Engineer: The target is a DUF971 domain-containing protein from Chloroflexota bacterium, and the binder is a 67-residue minibinder.
Target sequence: MVEIMWEDGAHTTYTGEQLRWACPCAECRGEAGLPGRLSRVKALSAEELRVQDVTLVGQYALQIAFESGHATGLYTFNYLRRHLMQ
Starting binder sequence: GLPPDDLHVIIYAKRPGGSPFSEEEIRRLAEEVARRYRDYEIERVERFIDPDGWQFLFIRLRRRANQ

Here is the predicted structure of the unmutated complex.
Amino acid sequence: MVEIMWEDGAHTTYTGEQLRWACPCAECRGEAGLPGRLSRVKALSAEELRVQDVTLVGQYALQIAFESGHATGLYTFNYLRRHLMQ
Amino acid sequence: GLPPDDLHVIIYAKRPGGSPFSEEEIRRLAEEVARRYRDYEIERVERFIDPDGWQFLFIRLRRRANQ
């Protein structure tokens, strides 16, 4: 789970499931008009939804590794503010 | 409910131009997090500023091994 405590008192929480379904990498979301892998499945296993590690990338993003081995998503703090807070 | 996560990340965010996270503030926030998440052990604490000028305190928690 990832929680962000914003200075204005807002508190946002992202579960592993929310993060996995929102993965911004090209494989998951698709690119160039091609559907991503996640648009073609209805459910994911528990290990695909459980967060294994979270690391900082270049002081601008989180890299989130899932227990399944999927770790290609980079979640910028801008992306987290705009996409998952709302 | 779902099984408890092994990893939990808490991030404190300050708008651009705010006061830096002081060493005392970092210690206070880390102690509060440790009290709130008693089944977890703090594994890493990092402070940084992103390209938009937002200041962050990143706290990574790992679920404790068997007691």
The structures and binding outcomes discussed here are all computed; none has been measured.

Engineer: Assume K14I and F58H are introduced together into the starting binder. Is binding to the target predicted to drop?

Analyst: Yes, it's predicted to drop, so the starting binder stays the running best. K14, on the binder's first strand, lies against the target's loop residue E7, and I14 hardly meets it. F58, on the third strand, rests on target L62, while H58 has no steady contact. Two salt bridges to target R81, from binder D50 and D52, also disappear. Losing a positive charge near E7 and a greasy ring near L62 may both matter, but the edits aren't separated.

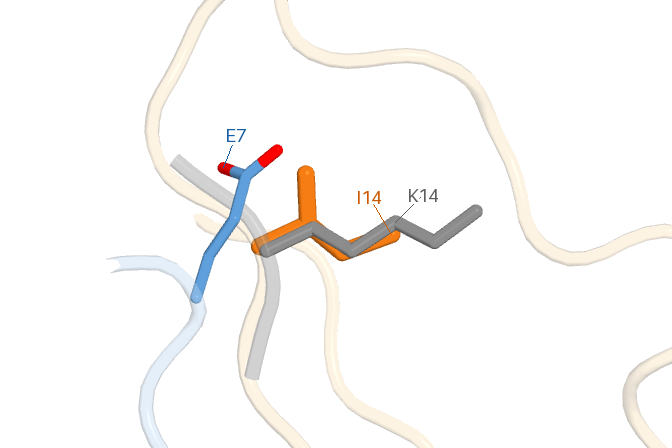
K14I on the binder, with the old side chain in gray, the new one in orange and target residue E7 in blue. Dashes in these pictures mark polar contacts in a single prediction; a bond that most other predictions lack is treated as absent in the text.

Engineer: Would R60K hurt the binder's grip on the target?

Analyst: No, it's predicted to improve it, and K60 is carried forward. R60 sits on the third strand, where it forms a salt bridge with target D53 and its side chain hydrogen-bonds to the backbone of V54. K60 keeps only the salt bridge, as expected from its positive charge. The contacts don't explain the gain: that hydrogen bond goes, as does one from binder D5 to the backbone of target M1.

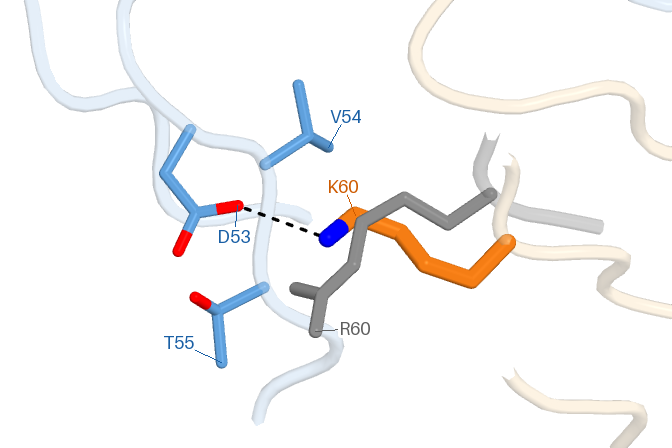
R60K on the binder, with target residues D53, V54 and T55.

Engineer: If I11P were made, would the binder lose grip on the target?

Analyst: Yes, its grip is predicted to loosen greatly, and the edit is dropped. I11 is in the middle of the first strand. Its backbone pairs with target E3 and M5, and its side chain covers I4 and L62. With P11, the model finds no dependable placement against the target. The likely reason is that proline lacks the backbone hydrogen needed for full strand pairing.

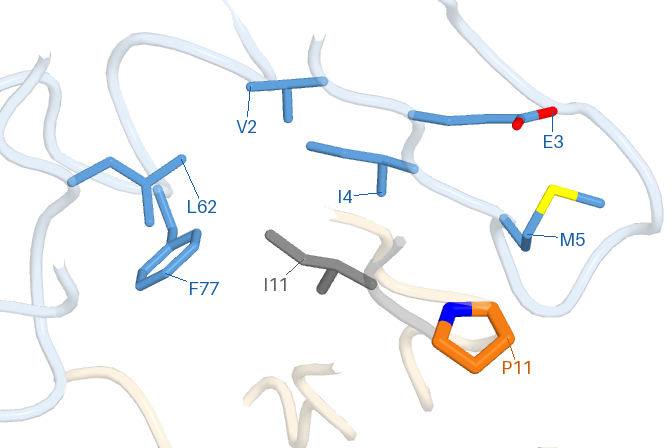
I11P laid onto the earlier design's pose, with target residues V2, E3, I4, M5, L62 and F77.

Engineer: Does F48I represent an improvement in binding to the target?

Analyst: No; predicted binding is neither better nor worse, so F48 stays. This second-strand residue touches target L56, Q59 and F77, and I48 touches the same three. Both side chains are hydrophobic, which probably explains why the swap is tolerated.

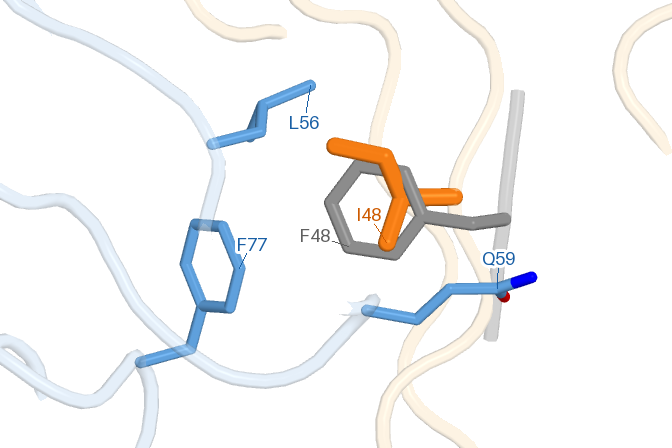
F48I on the binder, with target residues L56, Q59 and F77.

Engineer: Assume P3K is introduced. Is binding predicted to drop?

Analyst: No, it's predicted to stay level, and the running best is unchanged. P3 lies in the loop before the first strand, against target R50. K3 still touches R50 but brings a second positive charge close to it. That should be unfavorable, yet no cost shows, and the contacts don't say why.

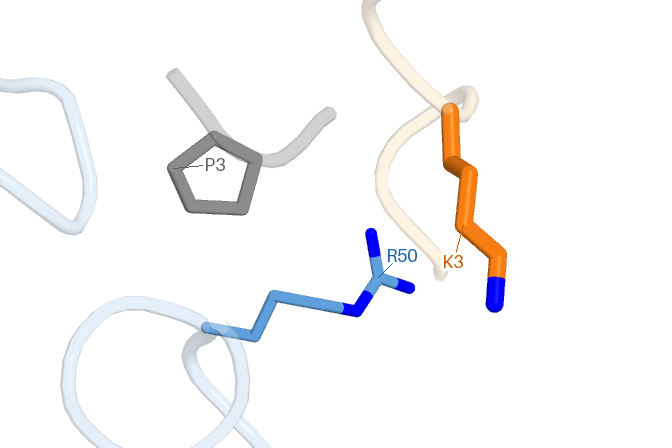
P3K, with the old binder laid onto the new pose, beside target residue R50.

Engineer: Would K14Y together with K60R hurt the binder's grip?

Analyst: Yes, the pair is predicted to weaken binding, and neither edit is kept. Y14 still lies against target E7, but without lysine's positive charge. R60 restores the starting residue, with its salt bridge to D53 and its hydrogen bond to the V54 backbone. Binder D5 and H8 even gain hydrogen bonds, to the M1 backbone and to E3. Since R60K alone is predicted to help, undoing it probably accounts for some of the loss; the share due to K14Y is unknown.

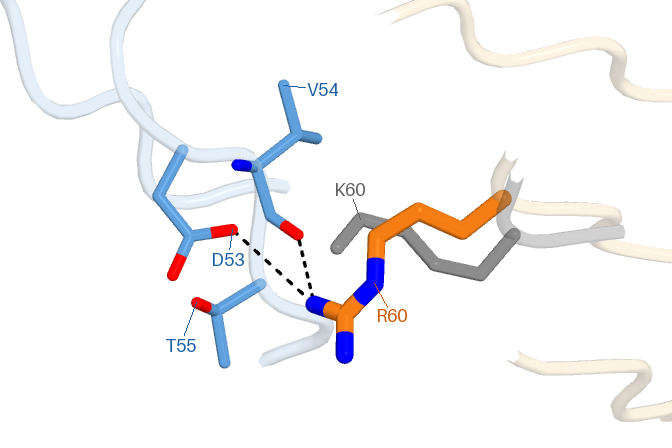
K60R on the binder, with target residues D53, V54 and T55.

Engineer: If P4A and L7F were made together, would the binder lose grip on the target?

Analyst: Yes, its grip is predicted to loosen, so both are left out. P4, in the leading loop, has only a faint contact with target R50, and A4 has none. L7 opens the first strand and rests on M1; F7 instead reaches V51, Q52, D53 and V54. That looks like more contact, not less, so the contacts don't explain the result.

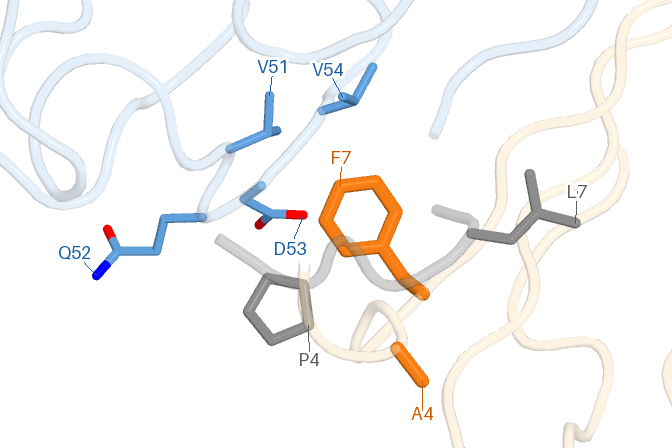
L7F and P4A, with the old binder laid onto the new pose, and target residues V51, Q52, D53 and V54.

Engineer: Does the pair L7V and H8I represent an improvement in binding?

Analyst: Yes, a predicted improvement, and both are carried forward. V7 moves from M1 to target Q52, D53 and V54. H8 gives up a backbone pairing with M1 and a side-chain hydrogen bond to the V51 backbone, and I8 settles on M1. Nearby, the side chain of binder D5 now hydrogen-bonds to the backbones of M1 and V51. A hydrophobic residue at position 8 may suit M1 better than histidine, though the two edits aren't tested apart.

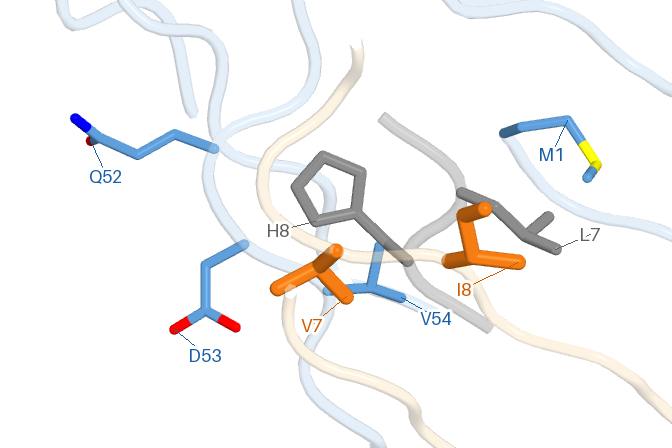
L7V and H8I, with the old binder laid onto the new pose, and target residues M1, Q52, D53 and V54.

Engineer: Assume R15E and E46D are introduced. Is binding predicted to drop?

Analyst: No, it's predicted to hold level, and neither edit is adopted. R15, in the loop after the first strand, has a salt bridge with target D8. E15 loses it, as its negative charge must, but keeps its backbone hydrogen bond to E7. On the second strand, D46 has less contact with target L56 than E46 did. The contacts alone would suggest a loss, so these places may matter little.

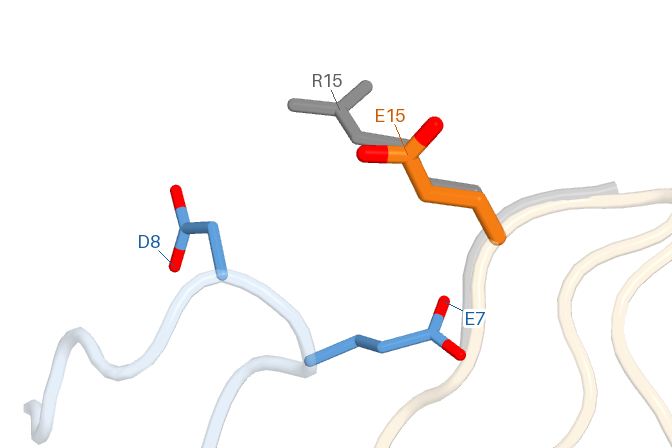
R15E on the binder, with target residues E7 and D8.

Engineer: Would I10H with F48H hurt the binder's grip on the target?

Analyst: Yes, the pair is predicted to weaken binding, and the running best stands. On the first strand, I10 lies against target E3, and H10 adds a hydrogen bond to it. On the second, H48 keeps L56 and Q59 but loses F77. The more polar histidine is probably a poorer partner for that hydrophobic patch, though the share of each edit is unknown.

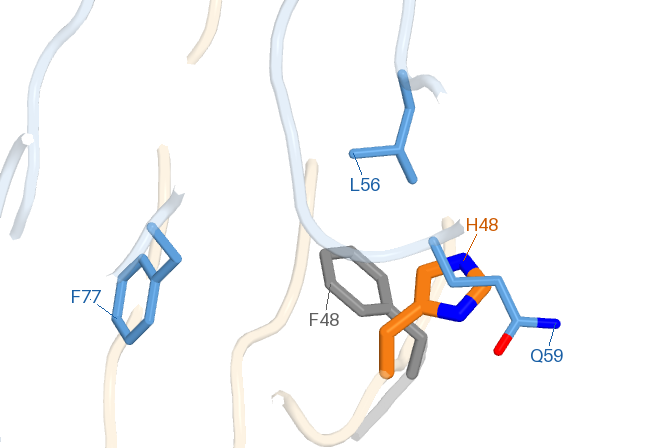
F48H on the binder, with target residues L56, Q59 and F77.

Engineer: If F48L and W54Y were made together, would the binder lose grip?

Analyst: No, its grip is predicted to tighten, and both edits are carried forward. L48 touches the same L56, Q59 and F77 as F48 did. On the third strand, Y54 keeps W54's contacts with target W6 and R81. Binder I49 gains a backbone hydrogen bond to Q59, while R15 loses its own to E7. Leucine keeps position 48 hydrophobic and tyrosine keeps 54 aromatic, but which edit helps is unresolved.

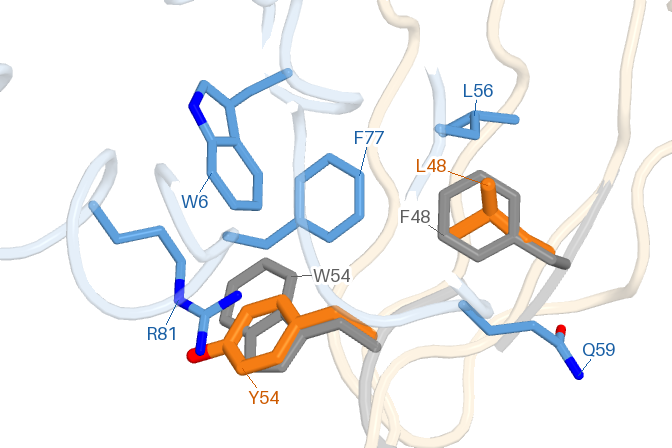
F48L and W54Y on the binder, with target residues W6, L56, Q59, F77 and R81.

Engineer: Does P4Q represent an improvement in binding to the target?

Analyst: No; predicted binding is neither better nor worse, and P4 stays. P4 has a backbone hydrogen bond to target R50, whereas Q4 scarcely touches it. Binder L2 also leaves target A46. With no predicted cost from either loss, this end of the loop seems to add little.

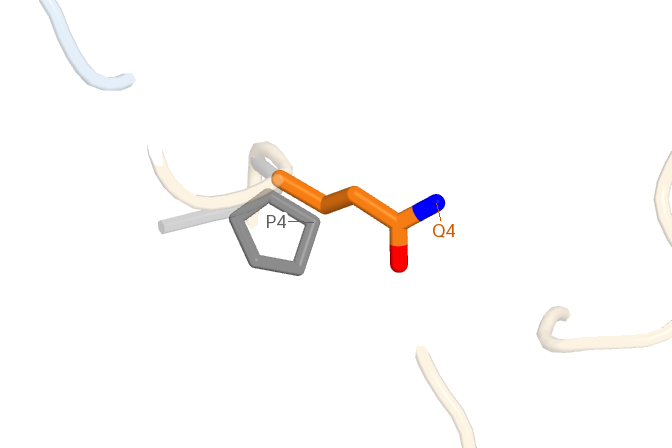
P4Q on the binder, with no target residue close enough to be drawn.

Engineer: Assume Y37Q and E46R are introduced. Is binding predicted to drop?

Analyst: No, it's predicted to stay level, and the running best keeps Y37 and E46. Y37, in a loop, touches target M1 and hydrogen-bonds to E3; Q37 does neither steadily. R46 still lies against L56, as E46 does. The contacts don't show why losing Y37's costs nothing.

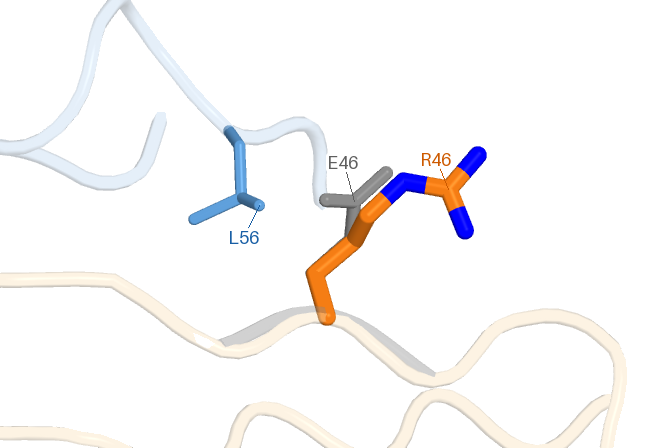
E46R on the binder, with target residue L56.

Engineer: Would F58W together with R62K hurt the binder's grip?

Analyst: Yes, they are predicted to weaken binding greatly, and both are rejected. Each residue is on the third strand. W58 still meets target L56 and L62, as F58 does, but R62's salt bridge with D53 is gone, and K62 finds no steady contact. The lost charge pairing is a plausible part of the cost, though the larger ring at 58 can't be ruled out.

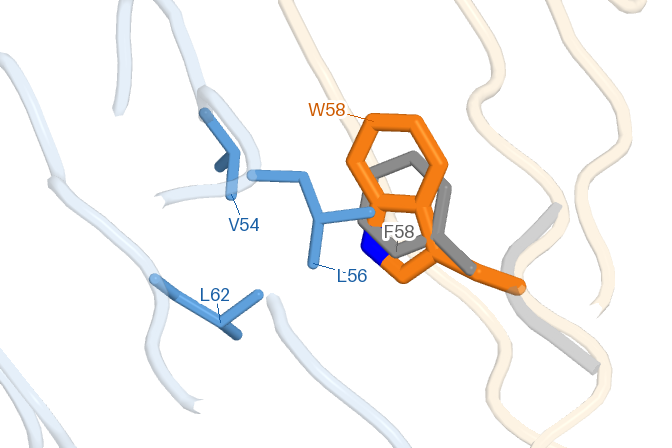
F58W on the binder, with target residues V54, L56 and L62.

Engineer: If D5N were made, would the binder lose grip on the target?

Analyst: Yes, its grip is predicted to loosen, so D5 stays. From the leading loop, D5's side chain hydrogen-bonds to the backbones of target M1 and V51. N5 has only a slight contact with M1. The neighboring D6 also loses its backbone pairing with V51. Asparagine is polar but uncharged, so the negative charge may matter here.

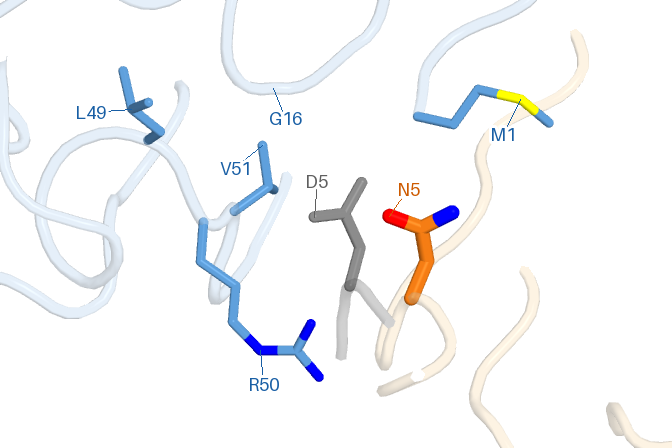
D5N on the binder, with target residues M1, G16, L49, R50 and V51.

Engineer: Does A13F represent an improvement in binding?

Analyst: Yes, a predicted improvement, and F13 is carried forward. A13, near the end of the first strand, touches only target W6 with its small side chain, while its backbone pairs with M5 and E7. F13 keeps the M5 pairing, loses the one with E7, and covers I4, W6, E7 and F77. The wider hydrophobic contact probably outweighs the lost pairing.

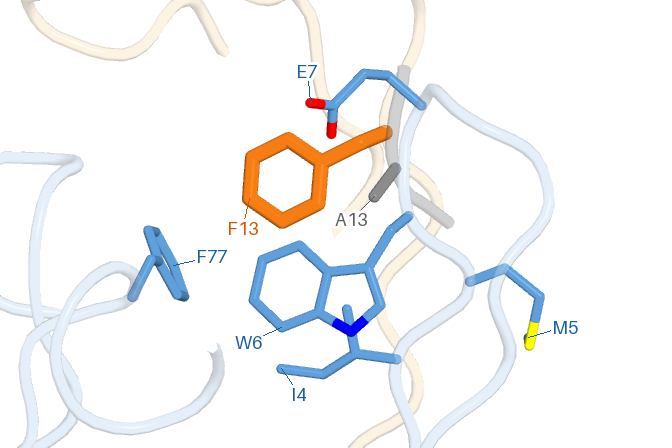
A13F on the binder, with target residues I4, M5, W6, E7 and F77.

Engineer: Assume P4A and I11W are introduced. Is binding predicted to drop?

Analyst: Yes, it's predicted to drop sharply, and neither is kept. A4 has the same faint contact with target R50 as P4. W11 keeps I11's backbone pairing with E3 and M5, still covers I4, L62 and F77, and adds L80. But binder F13 loses I4 and E7, so the bulkier tryptophan may be crowding it. P4Q was predicted neutral, which makes I11W the likelier cause, though not a proven one.

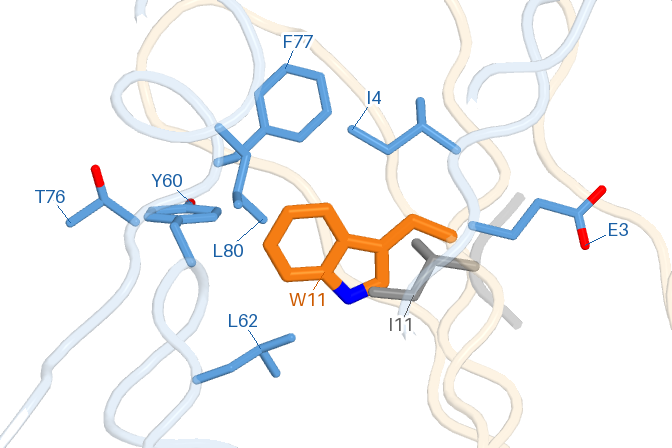
I11W on the binder, with target residues E3, I4, Y60, L62, T76, F77 and L80.

Engineer: Which design is the overall best?

Analyst: The running best that already holds A13F. It combines R60K, L7V, H8I, F48L, W54Y and A13F, and is predicted to bind far better than the starting binder.
Final binder sequence: GLPPDDVIVIIYFKRPGGSPFSEEEIRRLAEEVARRYRDYEIERVERLIDPDGYQFLFIKLRRRANQ

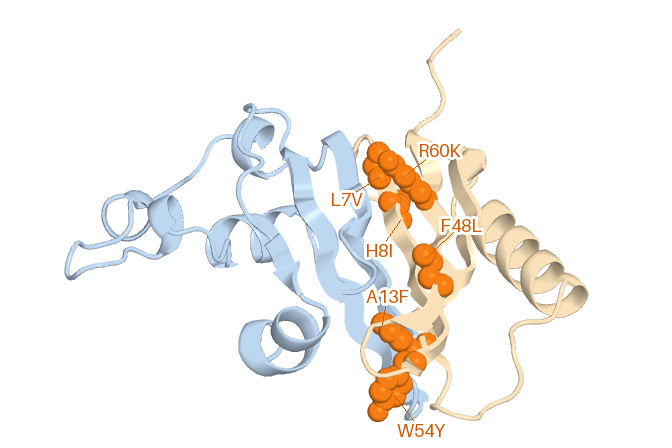
The whole final complex, target in pale blue and binder in pale orange, with the side chains that differ from the start as orange spheres.

Engineer: What does this target want from a binder?

Analyst: The predictions favor a first strand that pairs, backbone to backbone, with the target's edge strand at M1, E3 and M5. Position 11 needs a hydrophobic residue of moderate size: proline is predicted to be ruinous, and tryptophan fares badly alongside P4A. Position 13 rewards a large aromatic side chain over I4, W6 and F77. Valine at 7 and isoleucine at 8 are favored as a pair.

Across the sheet, position 48 should stay hydrophobic to meet L56 and F77. Isoleucine matches phenylalanine there, leucine does well alongside Y54, and histidine appears only in a weaker pair. Phenylalanine is the safest choice at 58, since both replacements belong to losing pairs.

Charge matters around target D53, which favors lysine at 60 and, more tentatively, arginine at 62. D5 should remain an aspartate, to hold the backbones of M1 and V51. Keeping K14 near E7 is prudent, though neither of its replacements was tested alone.

Positions 3, 4, 15, 37 and 46 look more forgiving, at least for some swaps. What to avoid is proline in the pairing strand, extra bulk at 11 and lost charge at 5. More contacts alone are no guarantee: F7 and W11 both gain some, in designs predicted to be worse.